# Mutations in a minibinder designed against SdhE

The target is the FAD assembly factor SdhE from Hyphomicrobiales.

Target sequence: MTPDQNSAQPIPDHSQLDARKKQAIFRATHRGIREMDILFGGFIEMQIHLFSDTYMDNLDDLMQAPDWDMYKWITGTMPVPKRYNTPLYKRWVVYQQARTDALSKH

Starting binder sequence: DSLKEEISKMNIPSLKKLLRIAIKYLREALAEKAAGEPEEEDAFTEQELIDMISFIKYLIREKAQ

The predicted pose of the binder on its target:
Amino acid sequence: MTPDQNSAQPIPDHSQLDARKKQAIFRATHRGIREMDILFGGFIEMQIHLFSDTYMDNLDDLMQAPDWDMYKWITGTMPVPKRYNTPLYKRWVVYQQARTDALSKH
Amino acid sequence: DSLKEEISKMNIPSLKKLLRIAIKYLREALAEKAAGEPEEEDAFTEQELIDMISFIKYLIREKAQ
Repeated sequence: MTPDQNSAQPIPDHSQLDARKKQAIFRATHRGIREMDILFGGFIEMQIHLFSDTYMDNLDDLMQAPDWDMYKWITGTMPVPKRYNTPLYKRWVVYQQARTDALSKH
Repeated sequence: DSLKEEISKMNIPSLKKLLRIAIKYLREALAEKAAGEPEEEDAFTEQELIDMISFIKYLIREKAQ
């Protein structure tokens, strides 16, 4: 018996997103550090359909930061620089605190 | 709202951490409003933060029994 009751976390359908958002999903999920693919990529996959153009500008700027620095910021090891403490980043902070990353589960 | 669903799954220590963050963000939003800053697009609104704080407090109480 293999019942599957509420085990899936639905990812919104991305097929109708514009090219900018589709490319951003690819970049966010192919960071080069697995933890960032999960933490950041997961956030982007679940939320990007809601992003305004202003949010997308925040996102493009954020993605220029080094992955290890972003990891340290989102895990609370180092404070985020003011440049990157944008409405998008604050939404990621709240989202990430609401989700235990896969590396923290025992 | 998928965020509420995720928050509902959190344990008490994690909820307390999120509560502190939400209060910090509310404080920042109030200070920006007092300084005459226009509300930024897609930023957490004052009302959203108040609602989130209330929901987190409710969850902490419920999970503590």

Nothing here is measured in a laboratory: the structures and the effects of all mutations are computed.

## 1. M10L and I21K

The binder mutations M10L and I21K are computed to be strongly unfavorable against the reference, the best design so far, which here is the starting binder. In the reference, loop residue M10 rests on target Q97 and A98, and I21 in helix 2 lies against target V93 and Q97. The variant cannot be placed reliably on the target. A charged lysine probably suits the V93 surface poorly, but the two effects cannot be separated.

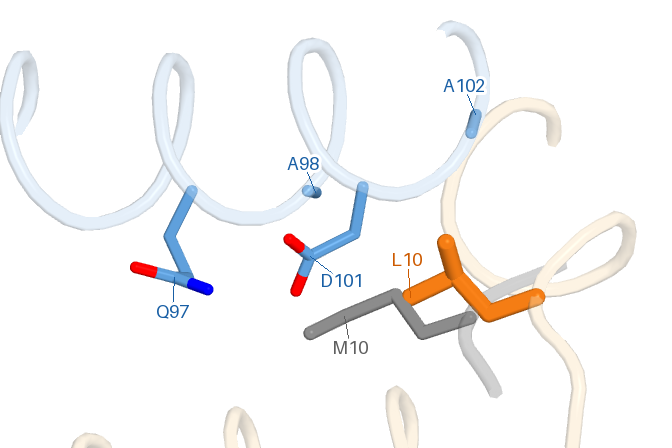
M10L near target Q97, A98, D101 and A102, with the old side chain in gray, the new one in orange and target residues in blue. Dashes in these pictures mark polar contacts in a single prediction; the discussion ignores those that don't recur across predictions.

## 2. E6V and I21L

Combining E6V with I21L is also computed to be strongly unfavorable, and no dependable complex emerges. Binder E6, in helix 1, normally lies against target R99, and valine gives up both its reach and its charge. Leucine keeps position 21 hydrophobic, so any harm there would presumably come from shape.

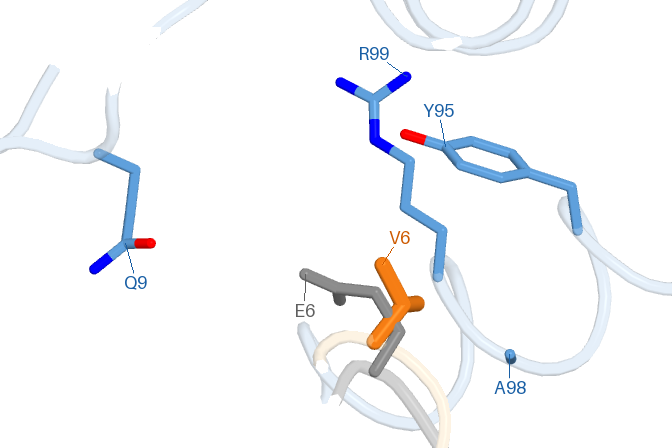
E6V with target Q9, Y95, A98 and R99.

## 3. I7L and K9Y

The variant with I7L and K9Y, both in helix 1, is computed to be unfavorable. L7 sits more firmly on target A98 than the isoleucine does, and Y9 grazes target K105 where the lysine has no persistent partner. These small gains do not explain the result.

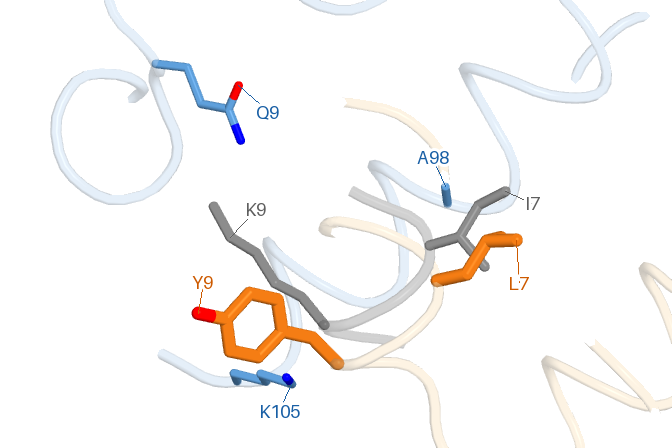
K9Y and I7L with target Q9, A98 and K105.

## 4. L3K and L18I

L3K with L18I is computed to be highly unfavorable. In the reference, L3 in helix 1 and L18 in helix 2 both cover target V94, and L18 also meets target Q97. The variant's position on the target is uncertain. Adding a charge and moving a side-chain branch beside the same valine plausibly disrupts a hydrophobic cluster.

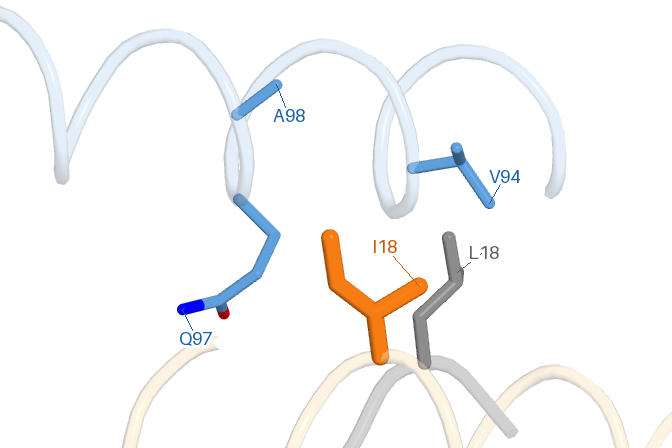
L18I with target V94, Q97 and A98.

## 5. E5R and D42K

Together, E5R and D42K are computed to be favorable, and this variant becomes the reference. In helix 1, R5 brushes target A8, whereas E5 has no regular contact. In the loop after helix 2, K42 keeps the backbone hydrogen bond to target Y55 but loses the aspartate's packing against that residue and its hydrogen bond to the target S52 backbone.

Elsewhere, binder L3 gains contact with target Y95, and binder A43 with target R91. The benefit may come from this adjusted fit or from making the binder less acidic, and neither mutation can be credited alone.

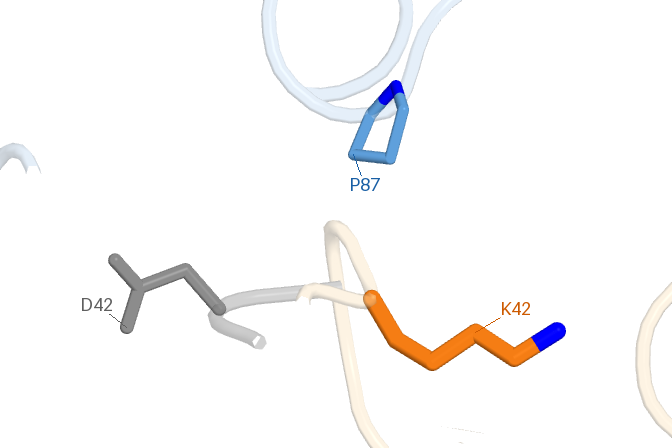
D42K near target P87, with the old binder superimposed on the new pose.

## 6. E6Y and E41I

The pair E6Y and E41I is computed to be unfavorable. Y6 lies against target A98, R99 and A102, while E6 in the current reference only skims A98 and A102. In the loop, I41 keeps contact with target Y55 and adds T54, but cannot form the glutamate's hydrogen bond to target S52. The extra packing may not make up for the polar groups removed.

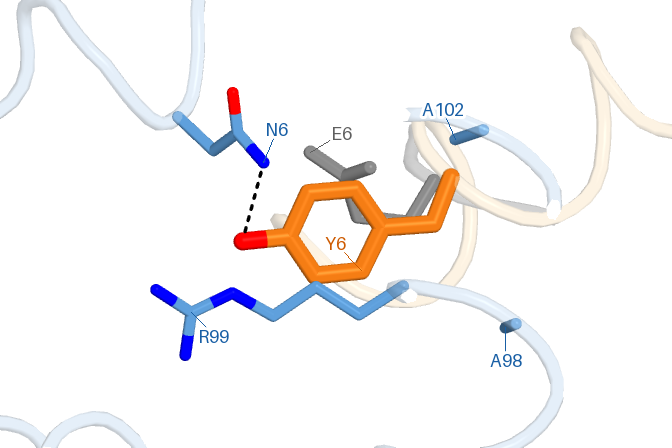
E6Y with target N6, A98, R99 and A102.

## 7. N11R and E41K

For N11R with E41K, the computed effect is strongly unfavorable. Binder N11, in the loop after helix 1, hydrogen-bonds to target D101 through both backbone and side chain. R11 extends this with a salt bridge to D101, a hydrogen bond to target S104 and contact with target K105.

K41, however, leaves target S52 and Y55 and only grazes target P87. Binder Y25 also loses its hydrogen bond to the target K90 backbone, and binder A43 separates from target R91. Losses across this part of the interface seem to outweigh the arginine's gains.

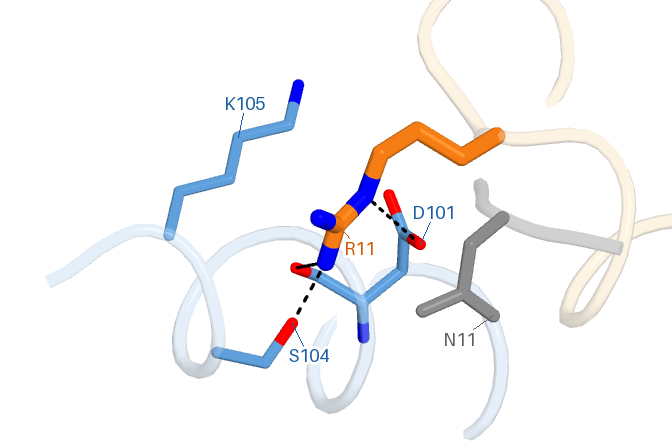
N11R with target D101, S104 and K105.

## 8. E28I and E41D

E28I and E41D are jointly computed to be unfavorable. The shorter D41 preserves both the hydrogen bond to target S52 and the contact with target Y55. In helix 2, E28 forms a salt bridge with target K90, whereas I28 makes no lasting contact. The missing ion pair is the likelier cause.

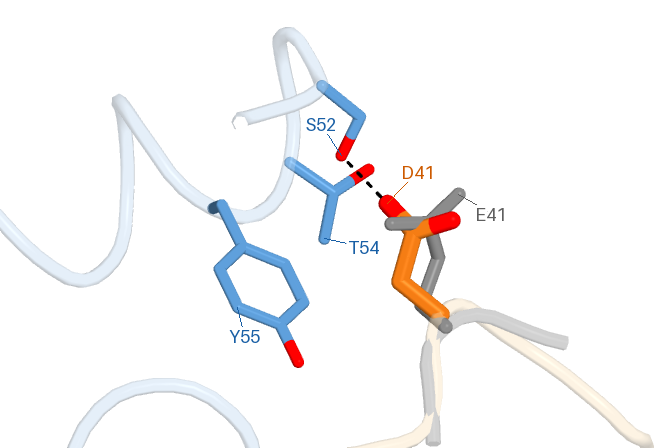
E41D with target S52, T54 and Y55.

## 9. K42R and F44L

Introducing the loop mutations K42R and F44L is computed to be very unfavorable. F44 lies against target R91 and V94, but L44 leaves both and only brushes target S52. R42 lacks the backbone hydrogen bond to target Y55.

Binder E41 loses its hydrogen bond to target S52, Y25 its bond to the target K90 backbone, and A43 its contact with target P87. New contacts from binder S2 to target Q47 and from Y25 to target V93 do not compensate. The pattern suggests a displaced loop, perhaps because the phenyl ring normally anchors it.

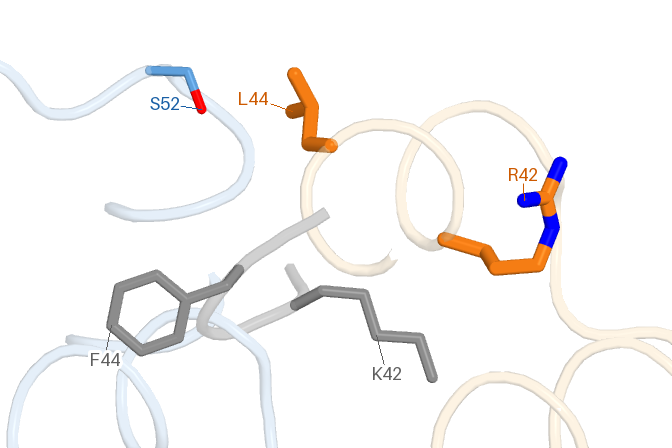
F44L and K42R near target S52, with the old binder superimposed on the new pose.

## 10. I7V and E28K

With I7V and E28K, the variant is computed to be unfavorable. V7 touches target A98 lightly, much as I7 does. K28 abolishes the salt bridge and puts a like charge in the position that faces target K90, and binder K17 loses contact with target Q97. Together with variant 8, this suggests that position 28 needs an acidic side chain.

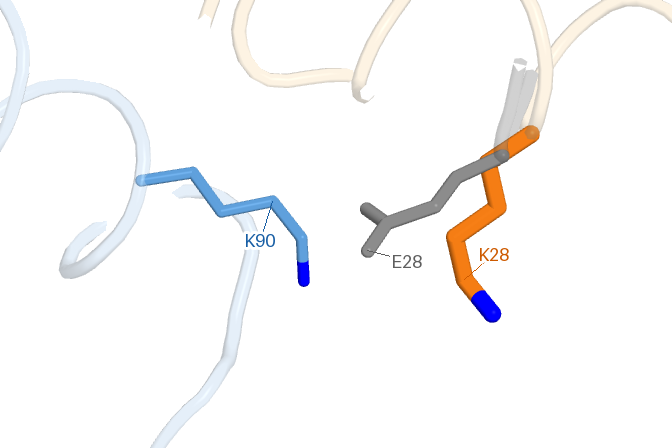
E28K with target K90.

## 11. L18K and M52Y

The combination of L18K and M52Y is computed to be strongly unfavorable and yields no trustworthy binding arrangement. Binder L18 and M52, the latter in helix 3, both contact target V94 in the reference. Lysine brings a charge into this nonpolar cluster, and tyrosine replaces a flexible chain with a bulky ring. Either could spoil the fit.

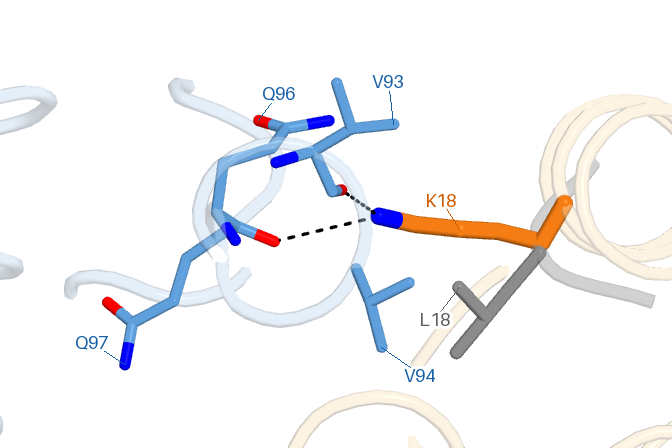
L18K with target V93, V94, Q96 and Q97.

## 12. K17L and K42Y

K17L paired with K42Y is computed to be unfavorable. In helix 2, the long K17 side chain lies along target Q97, which L17 scarcely reaches. Y42 keeps the backbone hydrogen bond to target Y55 without adding a contact through its ring, and binder A43 loses touch with target R91. Reduced packing at the two sites may account for the decline.

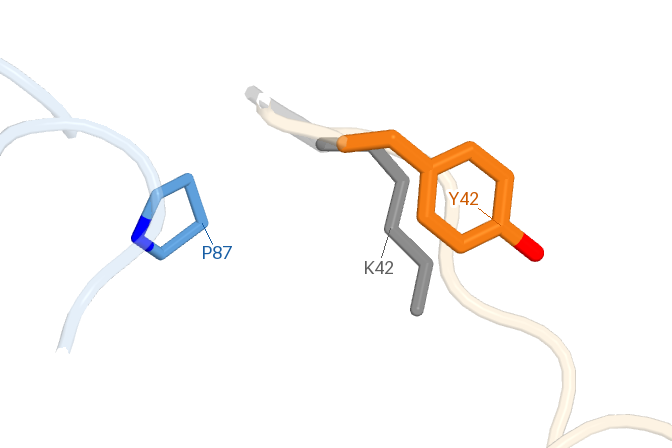
K42Y near target P87.

## 13. N11S and A29V

The computed effect of N11S with A29V is favorable, and both mutations pass into the reference. S11 retains the asparagine's backbone and side-chain hydrogen bonds to target D101. Position 29, in helix 2, has no stable contact with the target before or after.

Binder E6 now rests on target R99, and binder S14 gains a backbone hydrogen bond to target Q97. The smaller serine may let this region settle closer, although an indirect contribution from V29 is also possible.

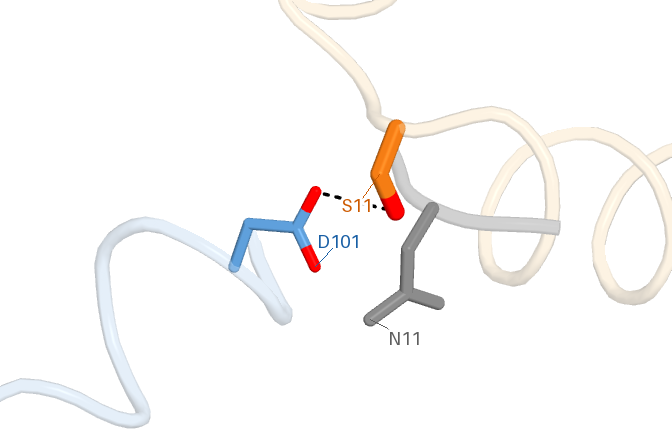
N11S with target D101.

## 14. E41G and A43G

The double glycine variant, E41G with A43G, is computed to be highly unfavorable, and its placement on the target is unresolved. In the reference, E41 engages target S52 and Y55, while A43 sits against target P87 and K90 and makes a backbone hydrogen bond to target R91. Glycine removes both side chains and probably makes the loop too flexible to hold its shape.

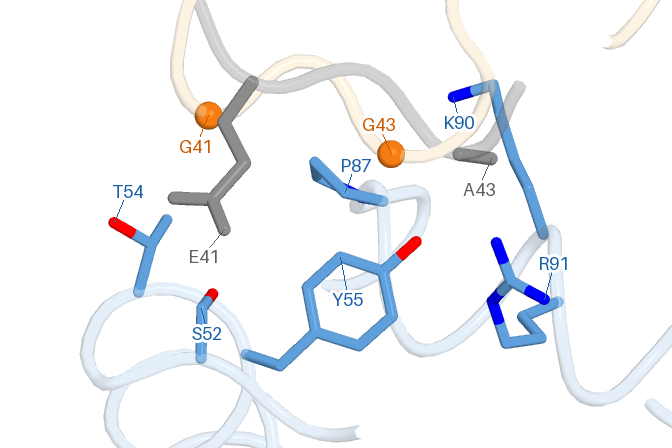
A43G and E41G with target S52, T54, Y55, P87, K90 and R91.

## 15. L18Q and Y25W

In helix 2, L18Q and Y25W are together computed to be strongly unfavorable. Q18 only skims target V93, V94 and Q97, in place of the leucine's firm contact with the last two. W25 still covers target K90 and V94 and adds V93, but lacks the tyrosine's hydrogen bond to the K90 backbone.

Contacts from binder E6 to target R99, S14 to target Q97 and I21 to target V93 also disappear. A polar residue at 18 and a larger ring at 25 may both keep the helix from seating closely.

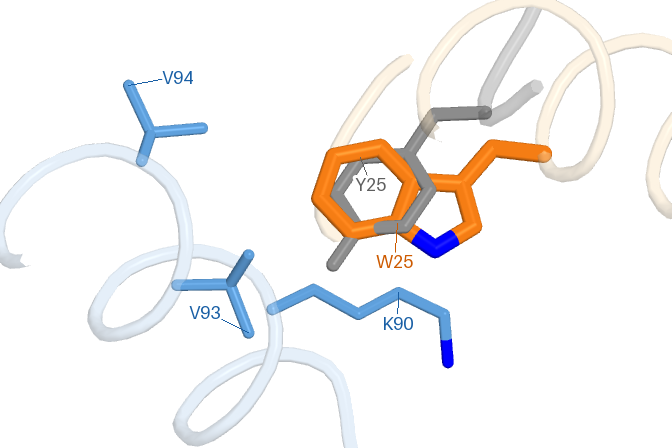
Y25W with target K90, V93 and V94.

## 16. M10A and E40K

M10A with E40K is computed to be favorable, so this variant replaces the reference. A10 gives up the methionine's packing against target Q97 and A98 and touches A98 and D101 only lightly. Loop position 40 makes no consistent contact here as either glutamate or lysine.

Binder E6 gains contact with target Y95, and the backbone hydrogen bond of binder A43 switches from target R91 to Y55. A large side chain at 10 therefore appears dispensable. The local contacts do not explain the gain, which may reflect a small shift in fit or the change in charge.

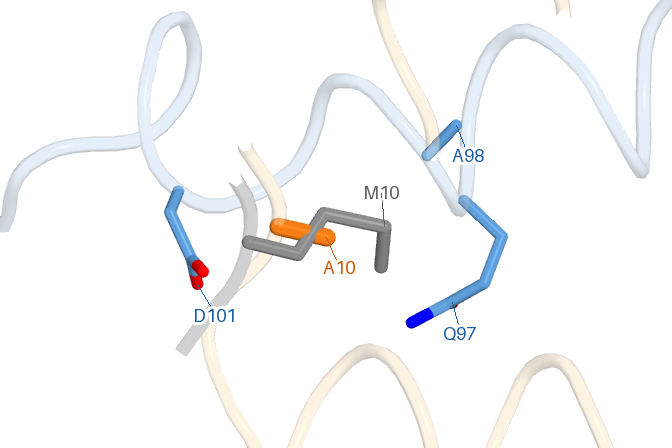
M10A with target Q97, A98 and D101.

## 17. S2F and K42D

Adding S2F and restoring the original aspartate through K42D is computed to be unfavorable. In helix 1, F2 keeps contact with target M46 and reaches target Y95 and R99, but forfeits the serine's hydrogen bond to target Q47.

D42 hydrogen-bonds to target S52, rests on target Y55 and adds a backbone bond to target R91 alongside the one to Y55. Meanwhile, binder E41 loses both S52 and Y55, and binder A43 loses target K90. The aspartate seems to take over its neighbor's partners, which would limit its value.

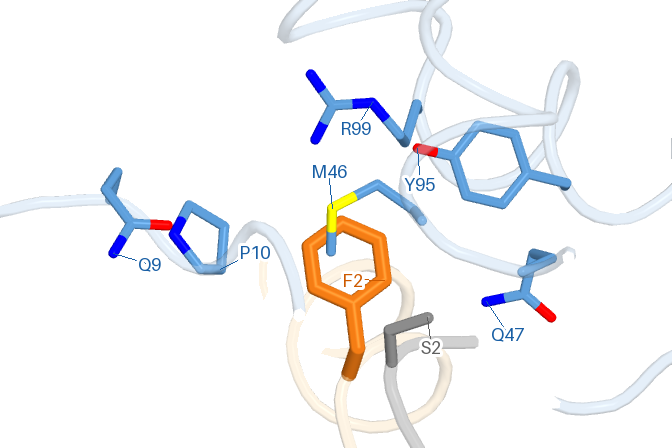
S2F with target Q9, P10, M46, Q47, Y95 and R99.

## 18. K9E and A43V

The variant carrying K9E and A43V is computed to be strongly unfavorable. E9 loses the lysine's marginal contact with target Q9. V43 keeps the backbone hydrogen bond to target Y55, but leans on target R91 instead of P87 and K90. The branched side chain may be too large for the alanine's site, although the charge reversal at 9 could contribute.

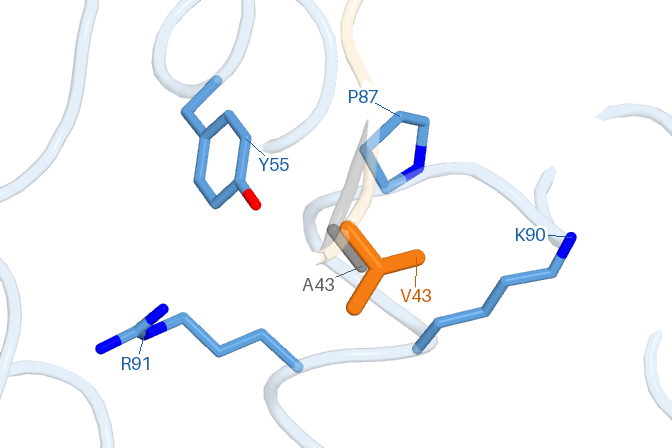
A43V with target Y55, P87, K90 and R91.

## The resulting design

Variant 16 is the best overall and carries E5R, M10A, N11S, A29V, E40K and D42K. It is computed to be much more favorable than the starting binder, and its interface is predicted with confidence.

Final binder sequence: DSLKREISKASIPSLKKLLRIAIKYLREVLAEKAAGEPEKEKAFTEQELIDMISFIKYLIREKAQ

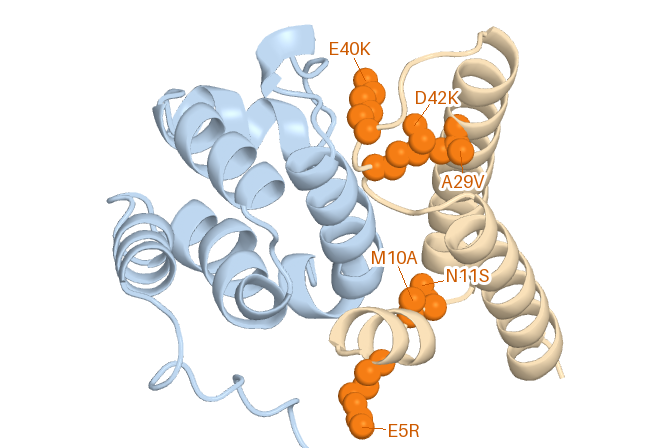
The whole final complex, with the target in pale blue, the binder in pale orange and side chains that differ from the start as orange spheres.

## What the predictions favor

Because the mutations come in pairs, the preferences at individual positions are inferences. The modelled interface centers on target V94 and its neighbors V93, Y95 and Q97, which are covered by binder L3, L18, I21, Y25, F44 and M52. The predictions favor these hydrophobic and aromatic side chains in their original shapes. Every variant that alters one is strongly unfavorable, even when the replacement is conservative.

Polar contacts surround this center. Target K90 is best met by an acid at binder position 28 and a tyrosine at 25, which hydrogen-bonds to its backbone. Target D101 is well served by the small hydroxyl side chains of binder S11 and S14. Binder S2 hydrogen-bonds to target Q47, and the long chains of binder E6 and K17 lie against target R99 and Q97, respectively.

In the loop facing target S52, Y55 and P87, the predictions favor glutamate at binder position 41, lysine at 42 and alanine at 43. The gains come with changes at the margins, toward smaller residues at 10 and 11 and lysine or arginine in place of acids at 5, 40 and 42.

The changes to avoid are charged or polar side chains around target V94, loss of the salt bridge to target K90, and added flexibility or bulk at binder position 43. Larger side chains that add local contacts, as at binder positions 2, 6 and 11, bring no predicted advantage in the combinations tested.